Interviewer: What is the target?

Designer: An anti-sigma-factor antagonist from Rhodospirillales, or possibly one domain of it. The binder, an antibody Fv, sits on a largely helical face with adjoining loops. Structures and outcomes here are all computed predictions, with nothing measured.

Interviewer: The target sequence is: MECTSQAIGGDLIFTLSGRMTFKDHKQFRNVLQDVSKNVYQRAIFDLNRLEFIDSFGVGMLLIVKDAAETRSKSVVLRKPQGQVEHMVQIAKLAKLFTVE

The starting antibody is: VH: QVQLVQSGAEVKKPGASVKLSCKASGYTFTGFNMHWVRQAPGQSLEWLGWINIGNGYTQYSQKFQDRVTITRDTSARTSYMELSSLRSGDTAVYFCARVGPGRSFTTLGYWGKGTLVTVSS VL: DIQMTQSPDSLAVSLGERATINCKSSQSDPNDEFANKLVAWYQQKPGQPPKVLIYWATRRISGVPDRFSASGSGTDFTLTISSLQAADVAVYYCHQNLFELSTFGQGTKVEIK

Modelled complex:
């Protein structure tokens, strides 16, 4: 998985590509740190180029969501495609995240 | 409703192999990892490994990596655990367990009833 | 090499009294918030598979009575039963999922004194 971040206005945007699995947990420690330390209103996970996510990847998003909400910030999932969109559906993430 | 139905009890001799099955129902099988855990009579839980059902990737306990193989058949919604070179110390109940939903994904939230494997000479 | 060490190995507590179980991980994680997300507690009664009680080190699974609480961070974790009931007689396990491997504590048997 590749992950880049960018702050635009009140949005902290994480752009994800490739495959998000348990192998990426070290990168997600850094994402969690960014969510915990920065000033923003919304954390955005741009999933448009993400090709695959498993249950660990979903769980990492939920861990980051908890960190953001503990700090009164919101989390948005943006443009899940293909297999990732299916995973969003079966994990019922629309009940937990705003999905755009 | 999530259910994990495990194969029946097995009796084996030392040196043999055993292959256990765990059939899943009530959820999208390929969307969640499956773990295998054993428990010798009166003893602690011991983790054997897990499999990503979607792509077949496995991670094994270092203690067992030379003897354990975890697989799945997605069309049958079944995971398998095979343990080779059995010895009396392998007598245990073998559980399959699926990760929990949502925030509890790092837990083993759904368990089969277990399969007793007895290894005796 | 990762270990989860529980203490005590067994515990006898009078009905209505507090039971306290400790668990220590041999691995420290510099990000305590992330490390806590990997820790769970389980209850196992004889002849049954384990049942998860606590996720993310401190949060109760839905339906678990509020007499069960958990605390800790980093390497040291605690499960507390504030007022022991007969139904709480079981073996309790802490568990840490470190992705490359998953480790259970050795278990703590809780009995009525």
């Amino acid at each position: 998985m590749e992950c880049t971040s960018q702050a635009i206005g009140g949005d902290l945007i994480f752009t994800l590509s490739g495959r998000m699995t348990f192998k990426d947990h070290k990168q997600f420690r850094n994402v969690l740190q960014d969510v915990s330390k920065n000033v923003y209103q919304r954390a955005i996970f741009d999933l448009n180029r993400l090709e695959f996510i498993d249950s660990f990847g979903v769980g990492m998003l939920l861990i980051v969501k908890d960190a953001a909400e503990t700090r009164s910030k919101s989390v948005v999932l943006r443009k899940p495609q293909g297999q990732v969109e299916h995973m969003v559906q079966i994990a019922k993430l629309a009940k937990l995240f705003t999905v755009e | 409703q999530v259910q994990l139905v495990q194969s029946g009890a097995e009796v084996k001799k030392p040196g043999a192999s055993v292959k256990l099955s765990c059939k899943a129902s009530g959820y999208t099988f390929t969307g969640f990892n499956m773990h295998w855990v054993r428990q010798a009579p009166g003893q602690s839980l011991e983790w054997l490994g897990w499999i990503n059902i979607g792509n077949g990737y496995t991670q094994y306990s270092q203690k067992f990596q030379d003897r354990v193989t975890i697989t799945r058949d997605t069309s049958a919604r079944t995971s398998y655990m095979e343990l080779s070179s059995l010895r009396s110390g392998d007598t245990a109940v073998y559980f399959c367990a699926r990760v929990g939903p949502g925030r509890s994904f790092t837990t083993l939230g759904y368990w089969g009833k277990g399969t007793l494997v007895t290894v005796s000479s | 090499d990762i270990q989860m060490t529980q203490s005590p190995d067994s515990l006898a507590v009078s009905l209505g009294e507090r039971a306290t179980i400790n668990c220590k991980s041999s691995q420290s994680d510099p990000n305590d918030e992330f490390a806590n997300k990997l820790v769970a507690w389980y209850q196992q009664k004889p002849g049954q598979p384990p049942k998860v009680l606590i996720y993310w080190a401190t949060r109760r699974i839905s339906g678990v009575p509020d007499r069960f609480s958990a605390s800790g961070s980093g390497t040291d974790f605690t499960l507390t039963i504030s007022s022991l009931q007969a139904a709480d007689v079981a073996v309790y396990y802490c568990h840490q999922n470190l992705f490359e491997l998953s480790t259970f504590g050795q278990g703590t048997k809780v009995e009525i004194k």

How do we name residues?

Designer: Numbering runs sequentially along each chain. HC and LC mark the antibody's heavy and light chains, and unmarked residues are the target's.

Interviewer: Take LC W to R at position 56, in CDR-L2, with LC F to N at position 99, in CDR-L3. The tryptophan lies against L62, I63 and D66, the phenylalanine against H25, F56 and M60. Is binding up, down or flat?

Designer: Sharply down, in the prediction. The variant cannot be placed reliably, so its contacts are unknown. Stripping aromatic cover from hydrophobic surface is a plausible cause, though neither change is isolated.

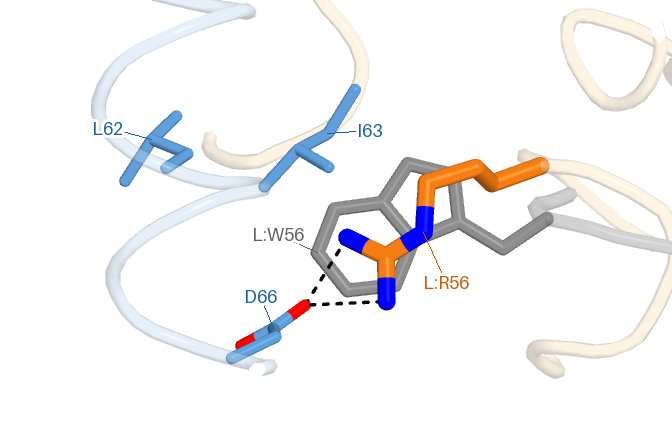
LC W to R at position 56 beside L62, I63 and D66, with the old side chain gray, the new orange and target residues blue. Dashes in these pictures mark polar contacts in a single prediction; the text goes by what most predictions agree on, which may be fewer bonds.

Interviewer: HC G31, in CDR-H1, just grazes S55 and M87. Rank G to Y at position 31 against the parent sequence.

Designer: The parent sequence is predicted to bind more strongly. Tyrosine reaches Q83, H86, M87 and I90, with hydrogen bonds to H86 and the S55 backbone, while LC D32 replaces LC D29 as the partner of R29. These contacts don't explain the loss.

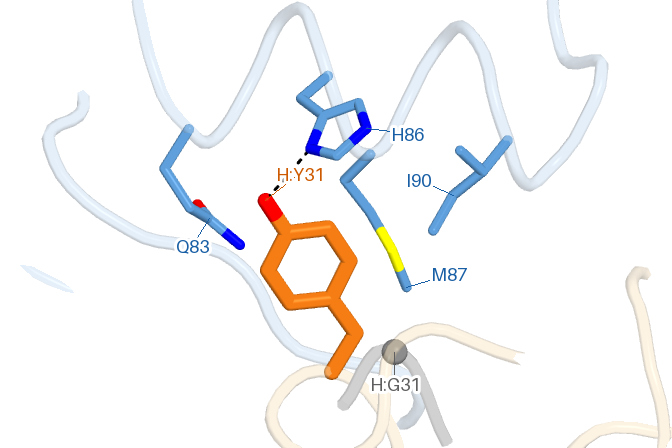
HC G to Y at position 31, with Q83, H86, M87 and I90.

Interviewer: Does HC G to V at position 31, the same lightly touching glycine, damage binding?

Designer: It does; predicted binding suffers, and no dependable pose emerges. Perhaps this spot needs glycine's small size or backbone freedom.

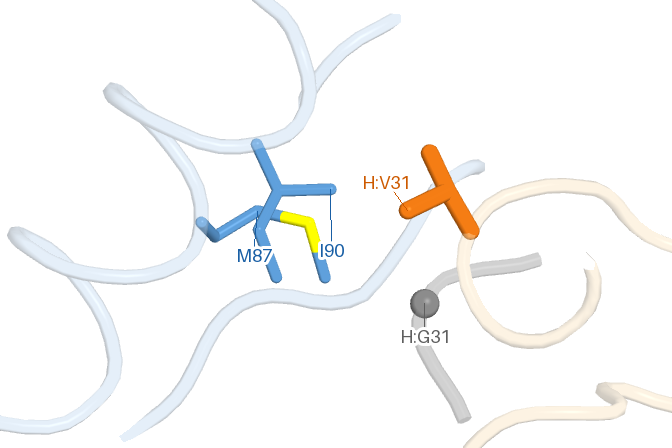
HC G to V at position 31, with M87 and I90.

Interviewer: HC N52, in CDR-H2, hydrogen-bonds to D54. Good or bad for binding: N to E at position 52?

Designer: Very good, by prediction, and it enters the parent sequence. Glutamate rests against D54 and hydrogen-bonds to S55. Its longer reach to that serine may outweigh having two negative charges close together.

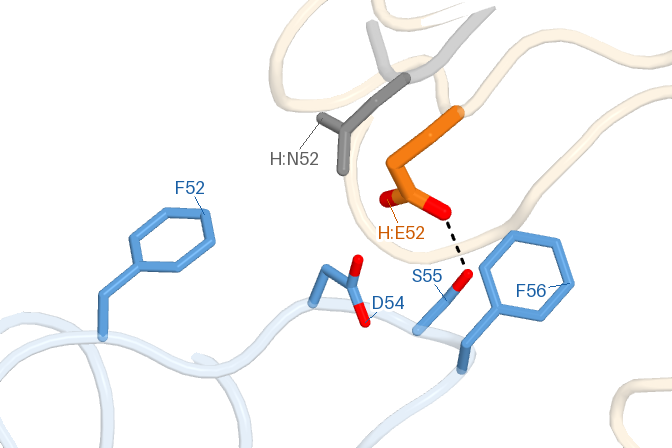
HC N to E at position 52, with F52, D54, S55 and F56.

Interviewer: In CDR-L1, LC F34 contacts H25, R29, L32, M60 and I63, while LC K37 touches I63 and forms a salt bridge with D66. Would F to L at position 34, with K to Y at position 37, loosen the hold?

Designer: No, the modelled hold tightens, and both changes carry forward. Leucine keeps R29, L32 and I63. Tyrosine lies across I63 and D66, hydrogen-bonding to D66 and the A67 backbone. That mix of packing and polar bonding may suit the helix, but the credit belongs to the pair.

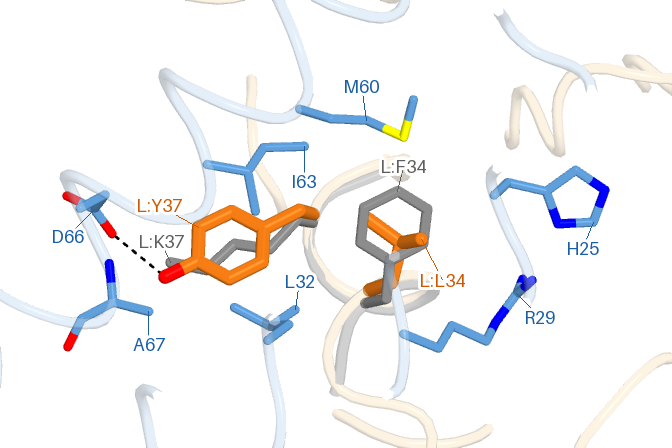
LC F to L at position 34 and K to Y at position 37, with H25, R29, L32, M60, I63, D66 and A67.

Interviewer: HC N33, in CDR-H1, leans on F56. With N to A at position 33, is binding up, down or flat?

Designer: Predicted binding is down. A backbone hydrogen bond to S55 appears, but alanine seems too short to maintain the F56 contact.

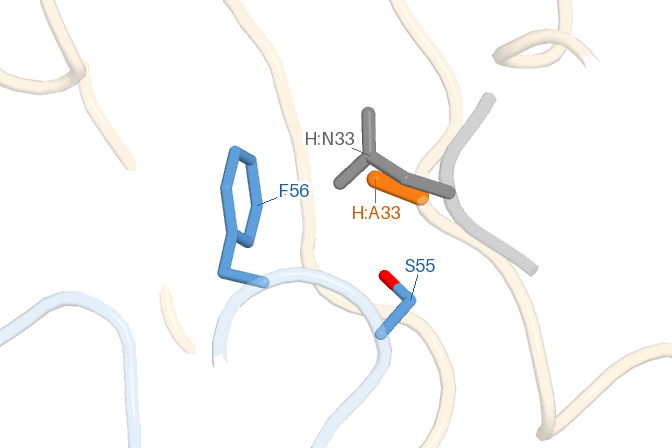
HC N to A at position 33, with S55 and F56.

Interviewer: Now combine HC G to E at position 31 with LC F to V at position 99. The glycine brushes S55, M87 and I90; the phenylalanine meets F22, H25, F56 and M60. How does this variant rank?

Designer: Below the parent sequence in predicted binding. Glutamate touches I90, valine keeps only F22 and H25, and LC L34 slips off L32. Uncovering F56 and M60 could be costly, but so could replacing the glycine.

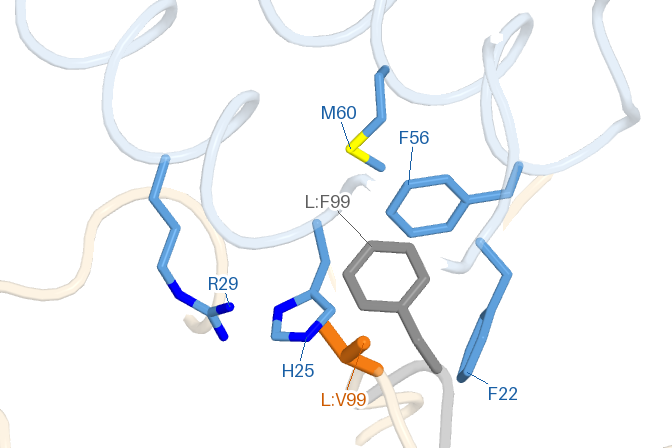
LC F to V at position 99, with F22, H25, R29, F56 and M60.

Interviewer: HC F105, in CDR-H3, sits against S55, V58, G59 and L62. Does F to L at position 105 damage binding?

Designer: It doesn't; computed binding is stable. Leucine still covers V58, G59 and L62, suggesting that hydrophobic contact matters more than the ring. With no gain, phenylalanine stays.

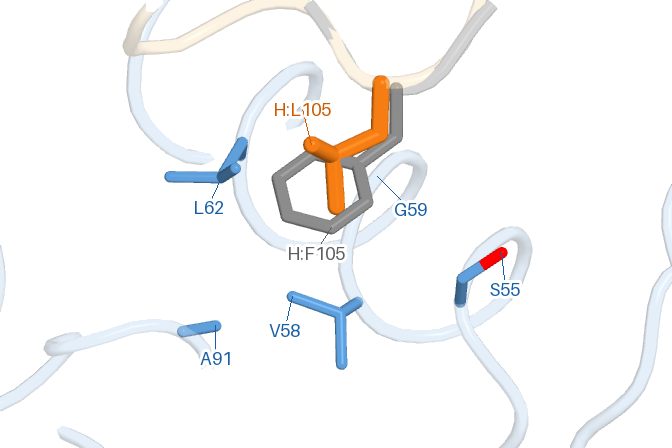
HC F to L at position 105, with S55, V58, G59, L62 and A91.

Interviewer: HC R103, also in CDR-H3, touches L96 near the similarly charged K65. Good or bad: R to W at position 103, plus HC G to S at position 31, the glycine skimming S55, M87 and I90?

Designer: Very bad, the prediction says. Tryptophan contacts L62, K65 and L96, and serine hydrogen-bonds to S55 and touches M87. LC Y37 loses its bond to A67. The added bulk may shift the antibody, though I can't apportion blame.

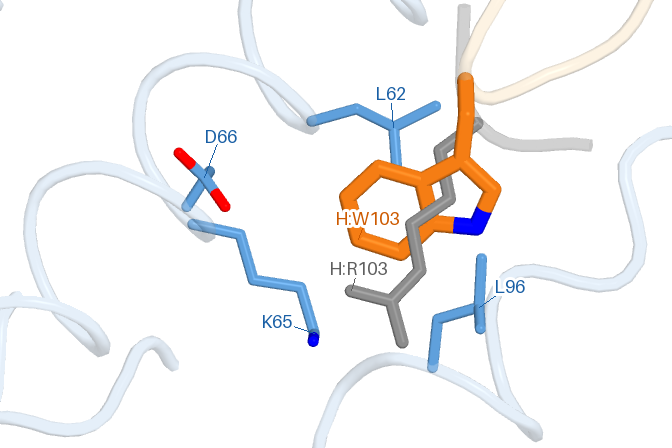
HC R to W at position 103, with L62, K65, D66 and L96.

Interviewer: Would HC R to Y at position 103 alone, replacing that arginine by L96 and K65, loosen the hold?

Designer: Yes, it is predicted to loosen. Tyrosine meets L62 and L96 and hydrogen-bonds to K65. That looks favorable, so the contacts leave the decline unexplained.

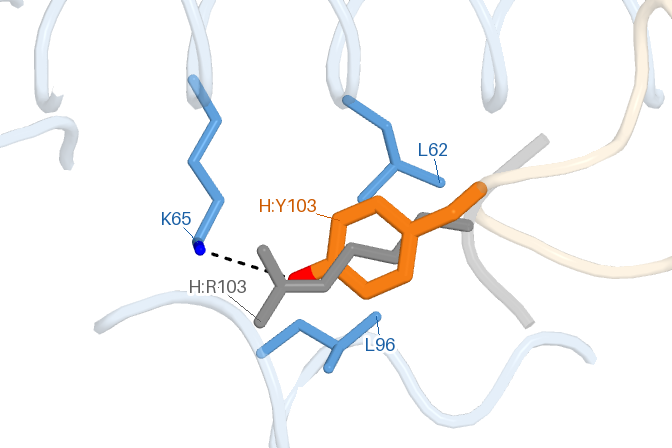
HC R to Y at position 103, with L62, K65 and L96.

Interviewer: HC W50, in CDR-H2, covers F22 and F56, and LC Y37 engages I63, D66 and A67. Take HC W to L at position 50 with LC Y to K at position 37. Up, down or flat?

Designer: Down, as modelled. Leucine retains only F22. Lysine restores the D66 salt bridge but misses A67, and other contacts rearrange, with LC E33 losing S36. Either missing ring could be responsible.

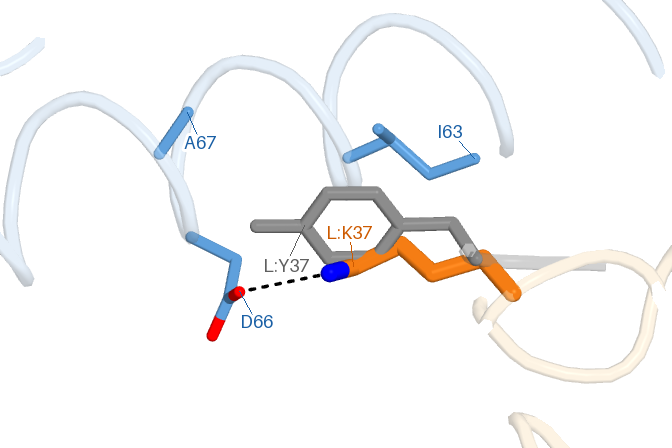
LC Y to K at position 37, with I63, D66 and A67.

Interviewer: LC L34 nestles against R29, L32 and I63. Rank L to E at position 34 against the parent sequence.

Designer: The parent sequence is predicted to bind far more strongly. Glutamate keeps only L32, and neighboring LC E33 loses both L32 and its salt bridge with R71. A charge on this hydrophobic patch probably unsettles the loop.

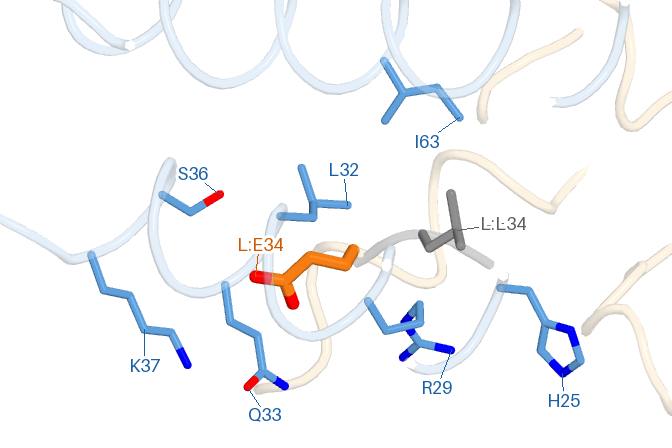
LC L to E at position 34, with H25, R29, L32, Q33, S36, K37 and I63.

Interviewer: HC G54, in CDR-H2, has no lasting target contact. Does G to V at position 54 damage binding when paired with HC F to L at position 105, over S55, V58, G59 and L62?

Designer: It doesn't; predicted binding holds steady. Valine reaches F52 and D54, and leucine again keeps V58, G59 and L62. The added contacts apparently contribute little, and neither change is kept.

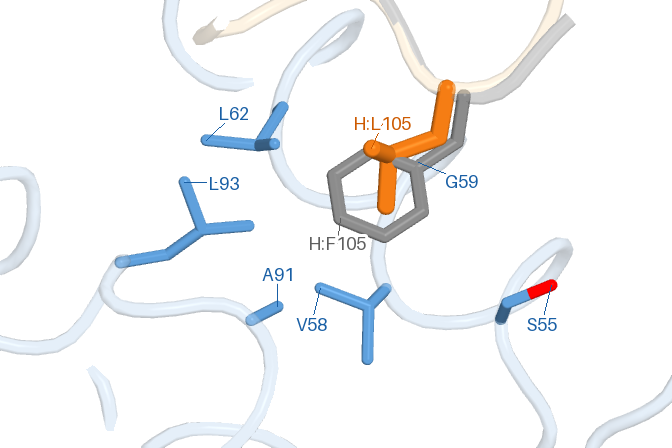
HC F to L at position 105, with S55, V58, G59, L62, A91 and L93.

Interviewer: Return to HC N33, resting on F56. Good or bad: N to E at position 33?

Designer: Bad for predicted binding. Glutamate finds no consistent partner, although LC Y37 picks up L32. As with alanine, losing F56 is the likely cost.

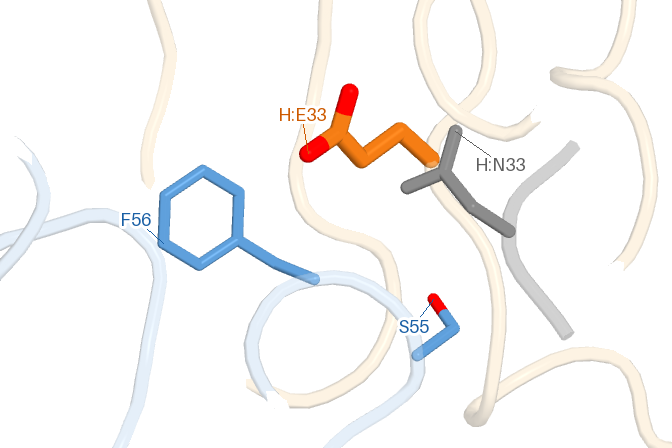
HC N to E at position 33, with S55 and F56.

Interviewer: HC Y57, in CDR-H2, lies on F22. Would Y to E at position 57 loosen the hold, together with HC N to A at position 33, the neighbor of F56?

Designer: No, the expected hold is about unchanged, so the parent sequence stays. Alanine only brushes S55, while glutamate keeps F22 and forms a salt bridge with K23. Since the alanine alone does worse, that bridge may be compensating.

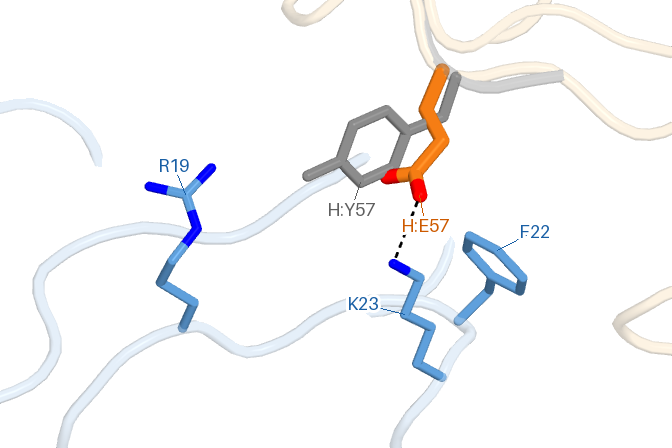
HC Y to E at position 57, with R19, F22 and K23.

Interviewer: What about HC R to V at position 103, again the arginine by L96 and K65? Up, down or flat?

Designer: Flat in the prediction, so arginine remains. Valine scarcely reaches L62 and L96, and LC F99 loses F22. This position seems to need neither a positive charge nor much contact.

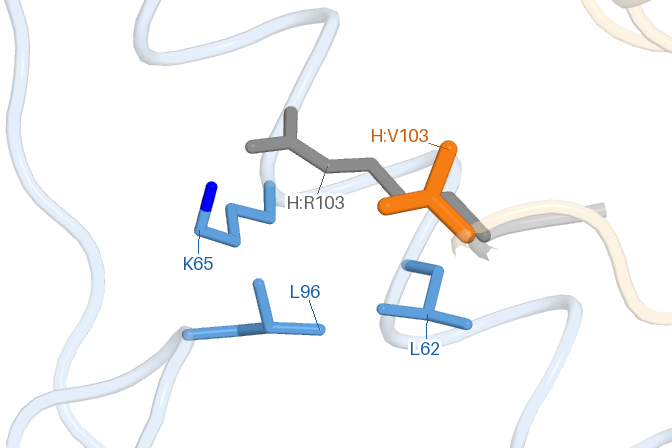
HC R to V at position 103, with L62, K65 and L96.

Interviewer: Rank HC G to T at position 54, the glycine with no stable contact, against the parent sequence.

Designer: The parent sequence has stronger predicted binding. Threonine touches F52, but HC Y57 leaves F22, LC L34 leaves L32 and LC Y37 loses A67. Similarly sized valine was tolerated alongside another change, so bulk alone is an unconvincing explanation.

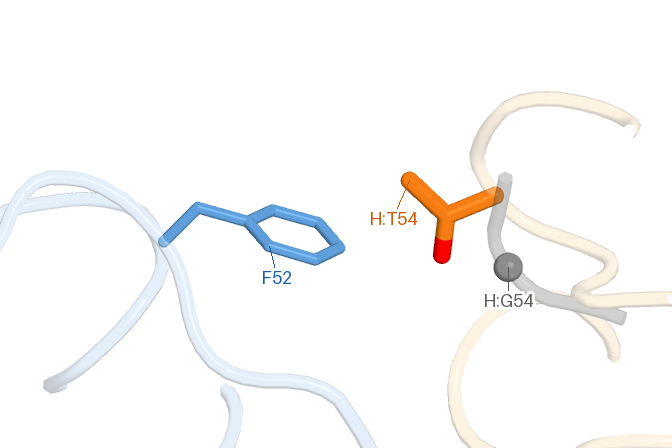
HC G to T at position 54, with F52.

Interviewer: Which design is best overall?

Designer: The one carrying HC E52, LC L34 and LC Y37. It has a confidently modelled interface and far better predicted binding than the start.

Its sequence is: VH: QVQLVQSGAEVKKPGASVKLSCKASGYTFTGFNMHWVRQAPGQSLEWLGWIEIGNGYTQYSQKFQDRVTITRDTSARTSYMELSSLRSGDTAVYFCARVGPGRSFTTLGYWGKGTLVTVSS VL: DIQMTQSPDSLAVSLGERATINCKSSQSDPNDELANYLVAWYQQKPGQPPKVLIYWATRRISGVPDRFSASGSGTDFTLTISSLQAADVAVYYCHQNLFELSTFGQGTKVEIK

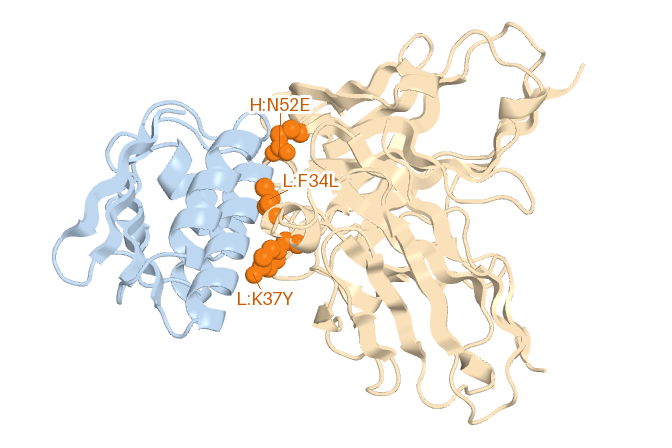
The final complex, with the target pale blue, the binder pale orange and side chains that differ from the start as orange spheres.

Interviewer: So what does this target want from a binder?

Designer: The predictions favor hydrophobic cover with well-placed polar bonds. HC W50 and LC F99 cover F22 and F56, LC W56 covers L62 and I63, and HC position 105 takes phenylalanine or leucine. The evidence for those first three rings comes only from paired changes. Glutamate at HC position 52 reaches S55, and LC L34 with LC Y37 suits the surface from L32 to D66. Around them, LC D32, LC E33 and LC R59 form salt bridges with R29, R71 and D66, respectively.

The predictions also favor keeping HC G31 and HC N33. They argue against glutamate at LC position 34, aromatics at HC position 103 and threonine at HC position 54. Extra contacts alone are a poor guide at this site.